The starting design is an antibody Fv whose loops sit against an acidic surface of its target, a Bacillaceae pullulanase sequence that may represent one domain.

Target sequence: MIITGHTMEELKDPTGILSGSRHEMMLAIEVPEDDEMYSESGLYIKAIFVQDGDESRIAQYQIIERDSESILDFELEEDEEAQLLQYCKEAVTN

Starting design: VH: QVQLVQSGAEVKKPGASVKVSCKASGYTSTPRPLNWMRQAPGQGLEWMGWIFLGFGDATYADKFQGRVTFTLDTSISTAYMELSRLRSDDTAVYYCARPAGRLPGFLYWGQGTLVTVSS VL: DVVMTQSPLSLPVTLGQPASISCRSSQSVLYSSGHSRLHWYLQKPGQSPQLLIYLASKRLSGVPDRFSGSGSGTDFTLKISRVEAEDVGVYYCMQNLHLPRTFGQGTKLEIK

This is the structural model for those sequences.
């Protein structure tokens, strides 16, 4: 999996109850053509990235086919999840 | 091995609410999105919706919109389904289920939770 | 909603004979990778559903090779080459390309 770009938006908590910061991440990705989730129109990941003190996590993600906007029921592999988390950490510090 | 363990059977009166839990065990990865289904006695399976945490990310089938709420407590790897304003036709076995990896479709299922709604 | 229509709804079969179950979707479930997002489950009496076939034709590891799936787009078939007693239960097709996710009505397989 290759992450080729992103957009992000900080999610405000109007109640002030939730600890840490939250960002909605929209990440353009590419996978090999022989992957079951491959799409010629492209894929992106919609993720909620949470930072709380020194800890960071992906609270959830959706894998989405670009042209149809269909949410795919695939999951990322363990190394792909780690890649996603690391990318989000770097993106929010720039 | 991933296991989904659901809370026990419940008996409720019409107009009440029920909250069914689904606890994931046997792995240490980030909590995954979860699907909820139900099956009335002698009937087929019905998808109720799924939850992706974050503002507005739960999706509910139209039939349940306004009566069902999905939540997730990541600290204890537990998802919840709450169904309000119960009716007798809400009597069913309720299931949580999820895909795994590149295997689409629901690979892991909870054991089911019978909710009986009667006067 | 995408309607999934199974046929037959009741399937009595003589032990050792073949069985065939049809599933038709009201809209295509073909994904751009060339795979159809159509999956088959078996619910044995008193149990949770279990996945048998994913992406129309791919057999889950541990599922006997007497089970096979075929079809693409809107028309799908599950076949059992020789029915065994352990195959008794209700078979469901399910699509997960479109929201809401939808199941067929179920086909109850039982031994004559």
């Amino acid at each position: 999996m290759i992450i080729t770009g992103h957009t992000m938006e900080e999610l405000k908590d109007p109640t002030g109850i939730l600890s840490g910061s939250r960002h909605e991440m929209m990440l353009a990705i590419e996978v090999p053509e022989d992957d079951e989730m491959y799409s010629e129109s492209g894929l992106y990941i919609k993720a909620i990235f949470v930072q709380d003190g020194d800890e960071s996590r992906i609270a959830q993600y959706q894998i989405i086919e670009r042209d149809s906007e269909s949410i795919l029921d695939f999951e990322l592999e363990e190394d792909e999840e780690a890649q996603l988390l690391q990318y989000c950490k770097e993106a929010v510090t720039n | 091995q991933v296991q989904l363990v659901q809370s026990g059977a419940e008996v409720k009166k019409p107009g009440a609410s029920v909250k069914v839990s689904c606890k994931a065990s046997g792995y240490t990865s980030t909590p995954r999105p979860l699907n909820w289904m139900r099956q009335a006695p002698g009937q087929g399976l019905e998808w109720m919706g799924w939850i992706f945490l974050g503002f507005g990310d739960a999706t509910y089938a139209d039939k349940f919109q306004g009566r069902v709420t999905f939540t997730l407590d990541t600290s204890i790897s537990t998802a919840y389904m709450e169904l309000s304003r119960l009716r007798s036709d809400d009597t069913a076995v309720y299931y949580c289920a999820r895909p795994a990896g590149r295997l689409p479709g629901f690979l892991y299922w909870g054991q089911g939770t019978l909710v009986t709604v009667s006067s | 909603d995408v309607v999934m229509t199974q046929s037959p709804l009741s399937l009595p079969v003589t032990l050792g004979q073949p069985a065939s179950i049809s599933c038709r979707s009201s809209q295509s479930v073909l994904y751009s990778s060339g795979h159809s997002r159509l999956h088959w489950y078996l619910q044995k009496p008193g149990q949770s559903p279990q996945l048998l076939i994913y992406l129309a034709s791919k057999r889950l590891s541990g599922v006997p090779d007497r089970f096979s799936g075929s079809g693409s787009g809107t028309d799908f078939t599950l076949k059992i080459s020789r029915v065994e007693a352990e195959d008794v239960g209700v078979y469901y097709c399910m699509q997960n390309l479109h929201l809401p996710r939808t199941f067929g009505q179920g086909t109850k397989l039982e031994i004559k």

Numbering is sequential along each chain, and residues without a heavy-chain or light-chain label belong to the target. CDR-H1 and CDR-H2 meet the strand around target Q60, CDR-H3 lies along the loop carrying F74 and E75, and the light chain covers D73 and the loop around E36. Every structure and binding outcome here is computed, and none comes from measurement. Each round is compared with the incumbent, the best design so far.

Q: What does light-chain Y31I, in CDR-L1, do to the starting design?

A: The variant is predicted to bind worse and is set aside. Tyrosine hydrogen-bonds to the backbone of target M37 and rests against M37, E65 and L72. Isoleucine lacks its hydroxyl and reach, which may matter in this background, but the variant cannot be placed reliably.

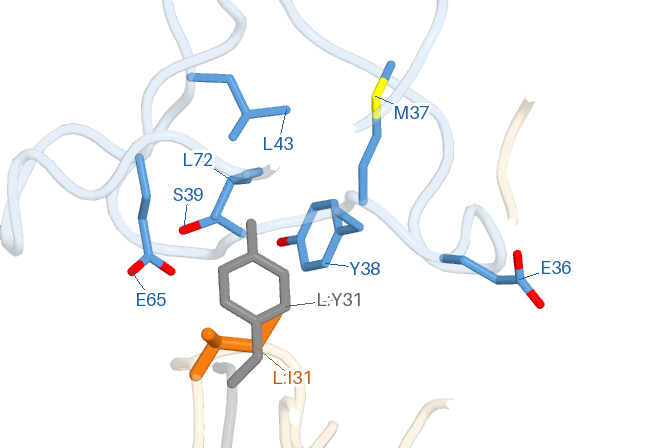
Light-chain Y31I near target M37, E65 and L72, with the old side chain gray, the new one orange and target residues blue. In every panel, a dashed line is a polar contact in that particular model; the text counts only contacts that most of the models share.

Q: How do heavy-chain L53Y and G101R fare together with light-chain L55Y?

A: They come out behind in the prediction. In the incumbent, heavy-chain L53 contacts target Q60, heavy-chain G101 bonds backbone to backbone with E75, and light-chain L55 touches E36. Larger side chains may crowd these sites, but the new pose is uncertain and no mutation can be singled out.

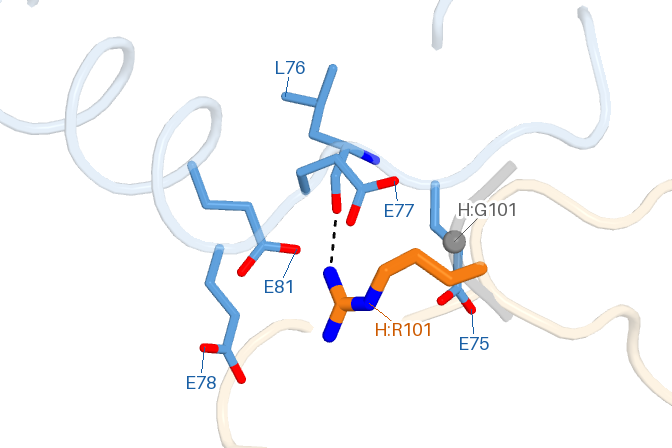
Heavy-chain G101R near target E75, L76 and E77.

Q: What about heavy-chain L53K alone, in CDR-H2?

A: The calculation disfavors it. Leucine lies against target Q60 and hydrogen-bonds to it through its own backbone, while lysine yields no dependable pose. A compact nonpolar side chain may seat this loop better than a long charged one.

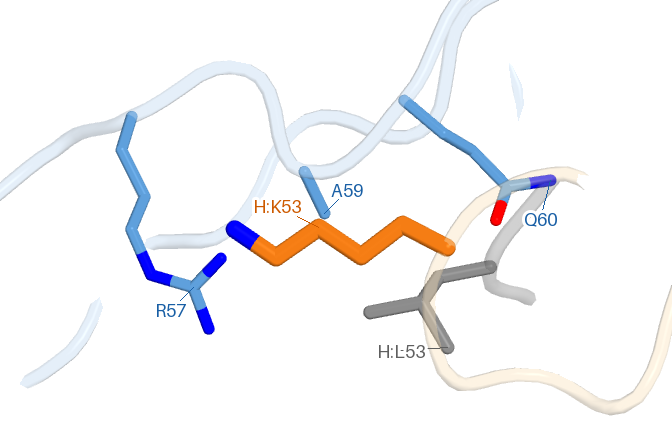
Heavy-chain L53K beside target R57, A59 and Q60.

Q: What follows from light-chain R37H, in CDR-L1?

A: It comes out far ahead in the prediction and becomes the incumbent. Arginine's salt bridge to target D73 gives way to histidine packing against F74, and heavy-chain T30 gains contact with Y61 and a hydrogen bond to E81. A compact ring may simply fit better, especially as light-chain N96 and R101 already offer D73 polar partners.

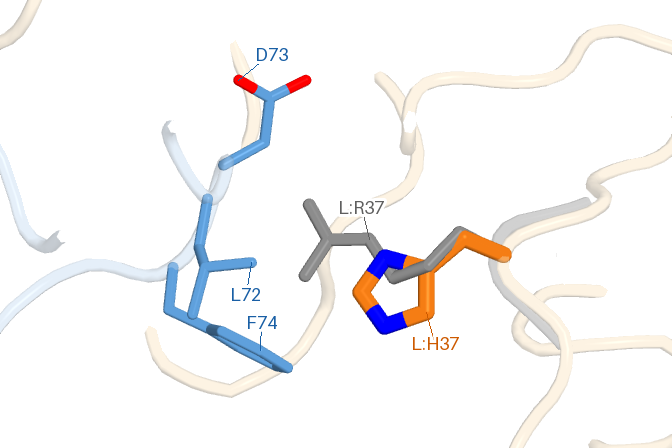
Light-chain R37H beside target L72, D73 and F74.

Q: How does heavy-chain L53Q with light-chain R101V compare?

A: This pair is predicted to bind far worse and is dropped, with no trustworthy pose. Heavy-chain L53 rests on target A59 and Q60, while light-chain R101, in CDR-L3, bonds to the I71 backbone and forms a salt bridge with D73. Valine's side chain can do neither, a plausible cost, though the glutamine may contribute.

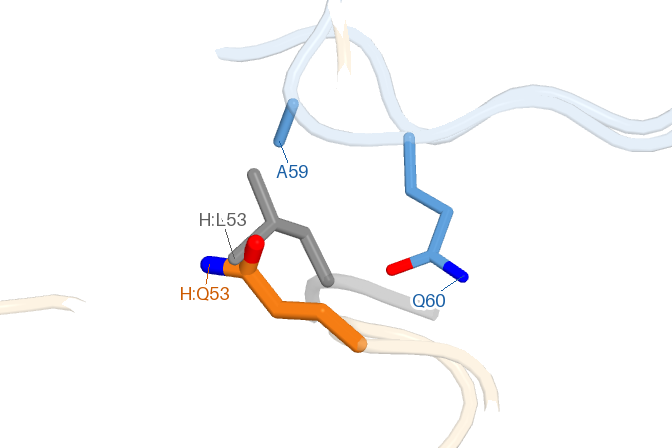
Heavy-chain L53Q next to target A59 and Q60.

Q: What is the effect of heavy-chain P31A, in CDR-H1?

A: It is expected to help and is carried forward. Proline makes no lasting contact, whereas alanine nestles against target Q60 and Y61 and forms a backbone hydrogen bond with Y61. The likely reason is that alanine has the backbone NH that proline lacks. Heavy-chain R32 also gains bonds to the Y61 and L72 backbones, although heavy-chain T30 lets go of Y61 and E81, and heavy-chain L53 loses its bond to Q60.

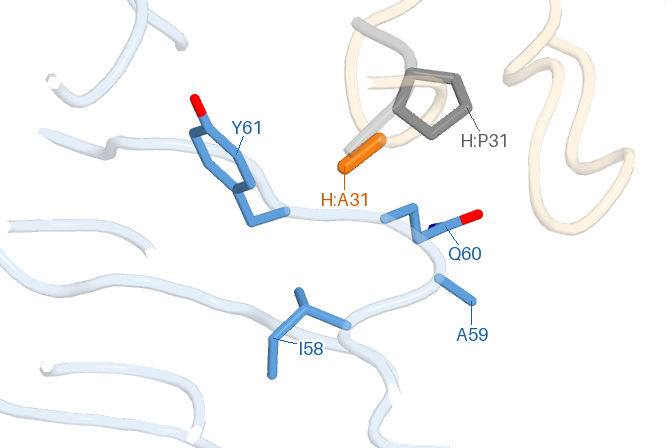
Heavy-chain P31A along target I58, A59, Q60 and Y61.

Q: What happens with heavy-chain F52W and G54Y, both in CDR-H2?

A: The prediction puts them behind the incumbent. Tryptophan adds target Y61 to the contacts with Q60 and Q62. Tyrosine trades glycine's backbone bond to R57 for one to Q60 and spreads over R22, I48, V50 and A59. Heavy-chain D57 loses its hold on Q60, however, so the added bulk may displace more useful interactions.

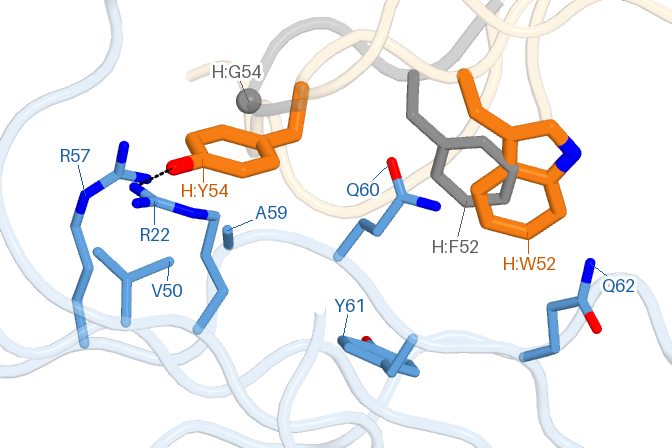
Heavy-chain G54Y and F52W among target R22, R57, Q60 and Q62.

Q: Where does light-chain H37F rank?

A: It is predicted to bind worse, so histidine stays. Phenylalanine keeps the contact with target F74 and adds L72, while heavy-chain R102 loses a salt bridge to E77. The local contacts do not clearly explain the decline.

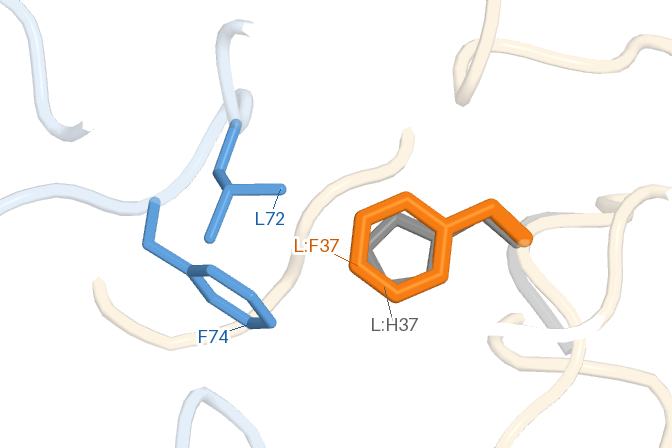
Light-chain H37F beside target L72 and F74.

Q: How does heavy-chain F106Y fare alongside light-chain Y31I?

A: The calculation favors the pair, and both join the incumbent. Heavy-chain position 106, in CDR-H3, only grazes target D73 with either ring. Light-chain I31 keeps E65 but gives up tyrosine's contacts with M37, Y38 and L72, while light-chain S32 gains a backbone bond to E65 and heavy-chain R102 reaches E36. These shifts do not readily explain the gain. Light-chain Y31I alone is disfavored in the starting design, but the background has changed, so its partner cannot simply take the credit.

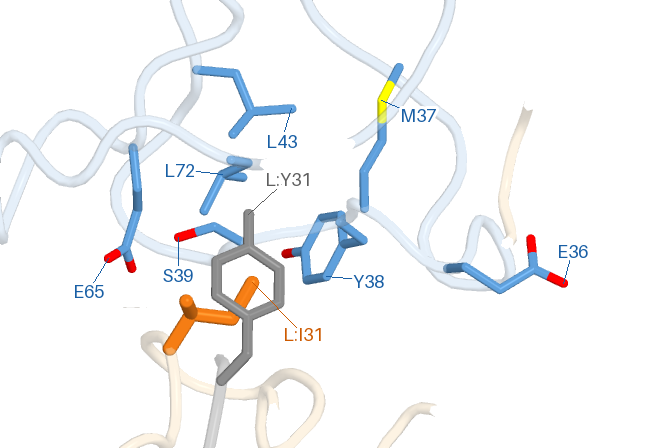
Light-chain Y31I among target M37, Y38, E65 and L72.

Q: What do heavy-chain A31G and R102K do together?

A: They are expected to hurt and are not kept. Glycine merely brushes the target strand, losing alanine's packing and backbone bond to Y61, and heavy-chain R32 loses Y61 too. In CDR-H3, lysine preserves arginine's salt bridges to D35 and E80 but not its bond to the E75 backbone. A looser CDR-H1 is a plausible cause, though neither mutation is tested alone.

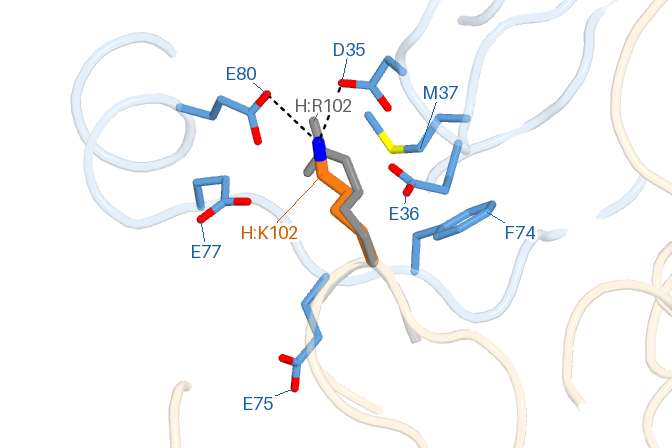
Heavy-chain R102K near target D35, E75 and E80.

Q: What comes of heavy-chain F55Y and R102V plus light-chain L99F?

A: The variant falls far behind in the prediction, and its placement is unresolved. In the incumbent, heavy-chain F55 lies against target R22, I48, A59 and Q60, and light-chain L99 hardly reaches I71. Valine cannot reproduce the salt bridges from heavy-chain R102 to D35 and E80, which makes it a suspect without clearing the others.

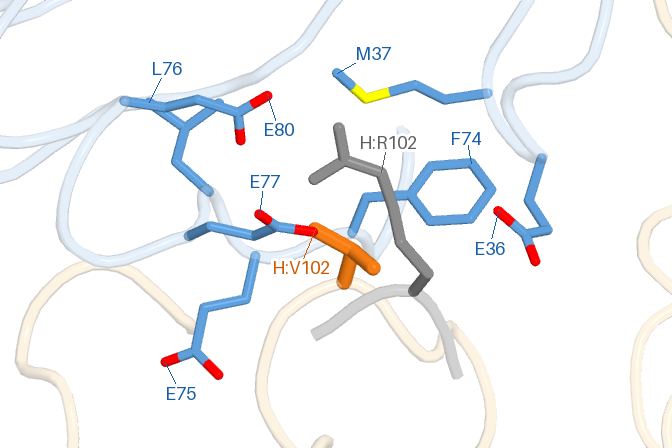
Heavy-chain R102V, laid onto the incumbent's pose, near target E36, M37, E75 and E80.

Q: How does heavy-chain R98K, in CDR-H3, compare?

A: Predicted binding is about the same, and the incumbent keeps arginine. Either residue forms a salt bridge with target E75, suggesting that the charge matters more than the group carrying it. Losses elsewhere, including the bond from light-chain S32 to E65, have little net effect.

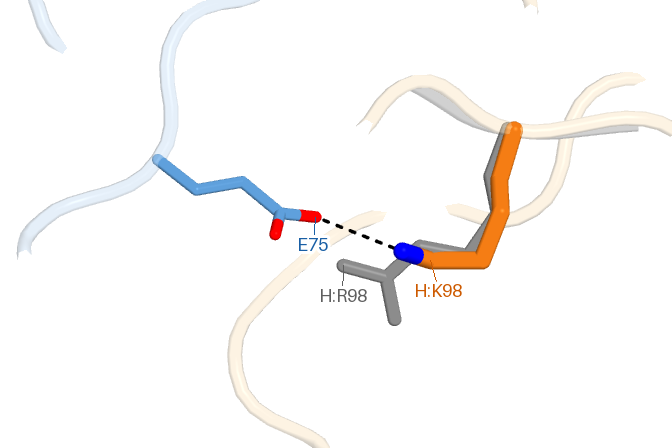
Heavy-chain R98K beside target E75.

Q: What happens when heavy-chain F55D and P99V are combined with light-chain H37F?

A: The combination is predicted to bind better and becomes the incumbent. Aspartate gives up target R22 and I48 but stays against A59 and Q60 and adds a hydrogen bond to Q60. Valine, in CDR-H3, touches D73 as proline does. Light-chain F37 adds L72 to its F74 contact, and light-chain I31 also reaches L72. The bond to Q60 may help, but the credit belongs to the set, since light-chain H37F alone is disfavored in an earlier background.

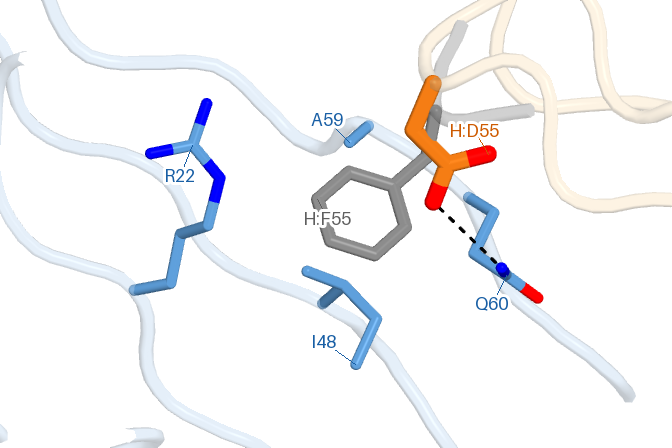
Heavy-chain F55D among target R22, I48, A59 and Q60.

Q: What is the result of heavy-chain P104Y with light-chain S32Y?

A: The calculation strongly disfavors it. In CDR-H3, tyrosine keeps proline's contact with target F74 and adds a bond to the E36 backbone. In CDR-L1, tyrosine lies against E65, D67 and S68 but forfeits serine's backbone bond to E40 and side-chain bonds to E65 and D67. Heavy-chain W50 also leaves I71, suggesting that the larger rings shift how the antibody sits.

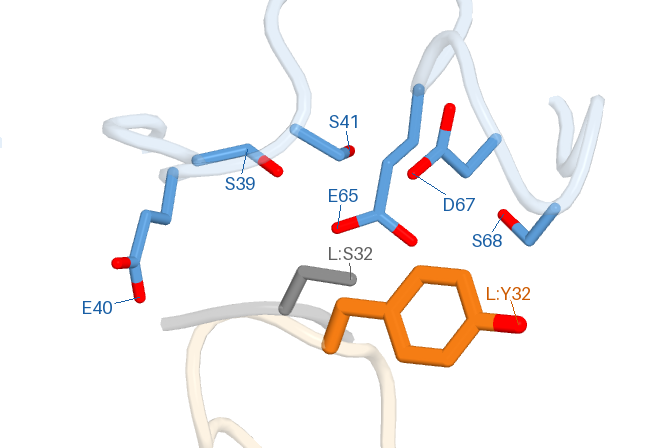
Light-chain S32Y near target E40, E65, D67 and S68.

Q: What does light-chain N96F do in CDR-L3?

A: It is expected to hurt greatly, and the incumbent stands. Asparagine both touches target D73 and hydrogen-bonds to it, whereas phenylalanine only touches it. A nonpolar ring probably suits this carboxylate poorly, even though heavy-chain R32 gains a salt bridge to it. Heavy-chain W50 and light-chain R101 both lose I71.

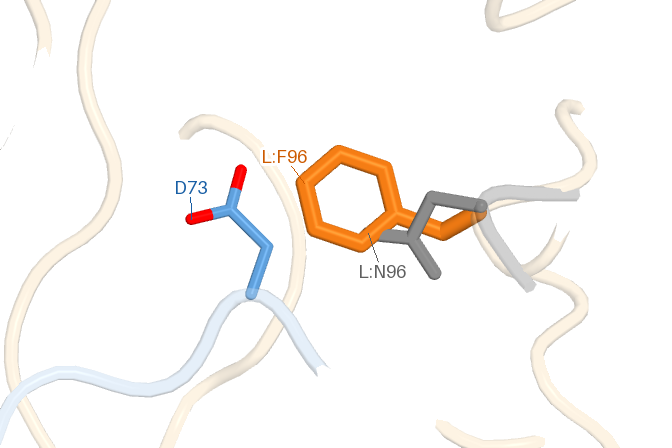
Light-chain N96F beside target D73.

Q: How does heavy-chain P104L fare on its own?

A: Predicted binding is far worse, so proline stays. Leucine touches target D73 as well as F74, but heavy-chain W50 loses I71, light-chain I31 loses L72, and light-chain S32 loses its bond to E40. Proline's compact, rigid ring may hold CDR-H3 in shape, which would also fit the result with tyrosine.

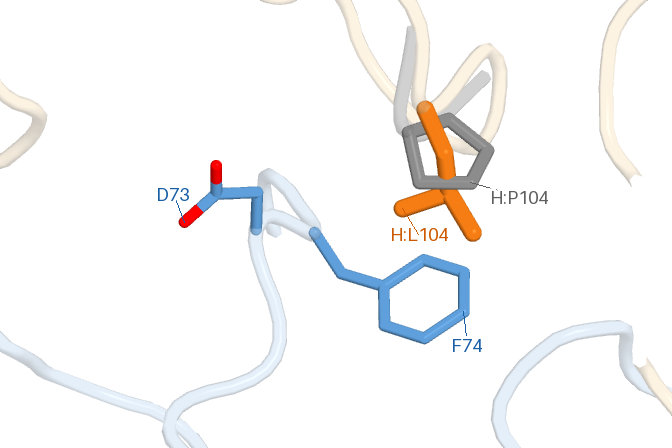
Heavy-chain P104L beside target D73 and F74.

The best design overall carries heavy-chain P31A, F55D, P99V and F106Y with light-chain Y31I and R37F, and it is predicted to bind far better than the start.

Final design: VH: QVQLVQSGAEVKKPGASVKVSCKASGYTSTARPLNWMRQAPGQGLEWMGWIFLGDGDATYADKFQGRVTFTLDTSISTAYMELSRLRSDDTAVYYCARVAGRLPGYLYWGQGTLVTVSS VL: DVVMTQSPLSLPVTLGQPASISCRSSQSVLISSGHSFLHWYLQKPGQSPQLLIYLASKRLSGVPDRFSGSGSGTDFTLKISRVEAEDVGVYYCMQNLHLPRTFGQGTKLEIK

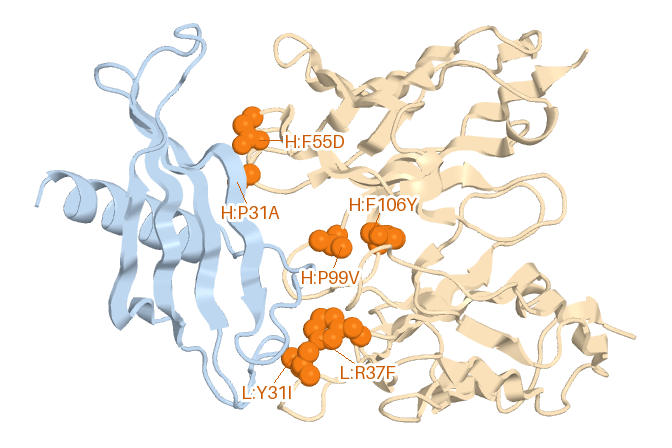
The whole final complex, with the target pale blue, the binder pale orange and side chains that differ from the start as orange spheres.

The predictions favor a binder that meets this target's acidic residues with well-placed charges and hydrogen bonds. Heavy-chain R102 pairs with D35 and E80, arginine or lysine at heavy-chain 98 pairs with E75, light-chain N96 and R101 hold D73, and the small light-chain S32 bonds to E65 and D67. Positive charge is not favored everywhere: at light-chain 37, histidine against F74 does far better than arginine, while phenylalanine advances only with other mutations.

Along the target strand, the calculation favors alanine at heavy-chain 31, bonded backbone to backbone with Y61, and accepts polar partners for Q60 at heavy-chain 55 and 57. It also favors keeping heavy-chain L53 and the compact heavy-chain P104. The changes to avoid are nonpolar replacements for the partners of the acidic residues, and bulk that adds local contact while unseating other loops. Loss of the contact between heavy-chain W50 and target I71 repeatedly accompanies large predicted declines.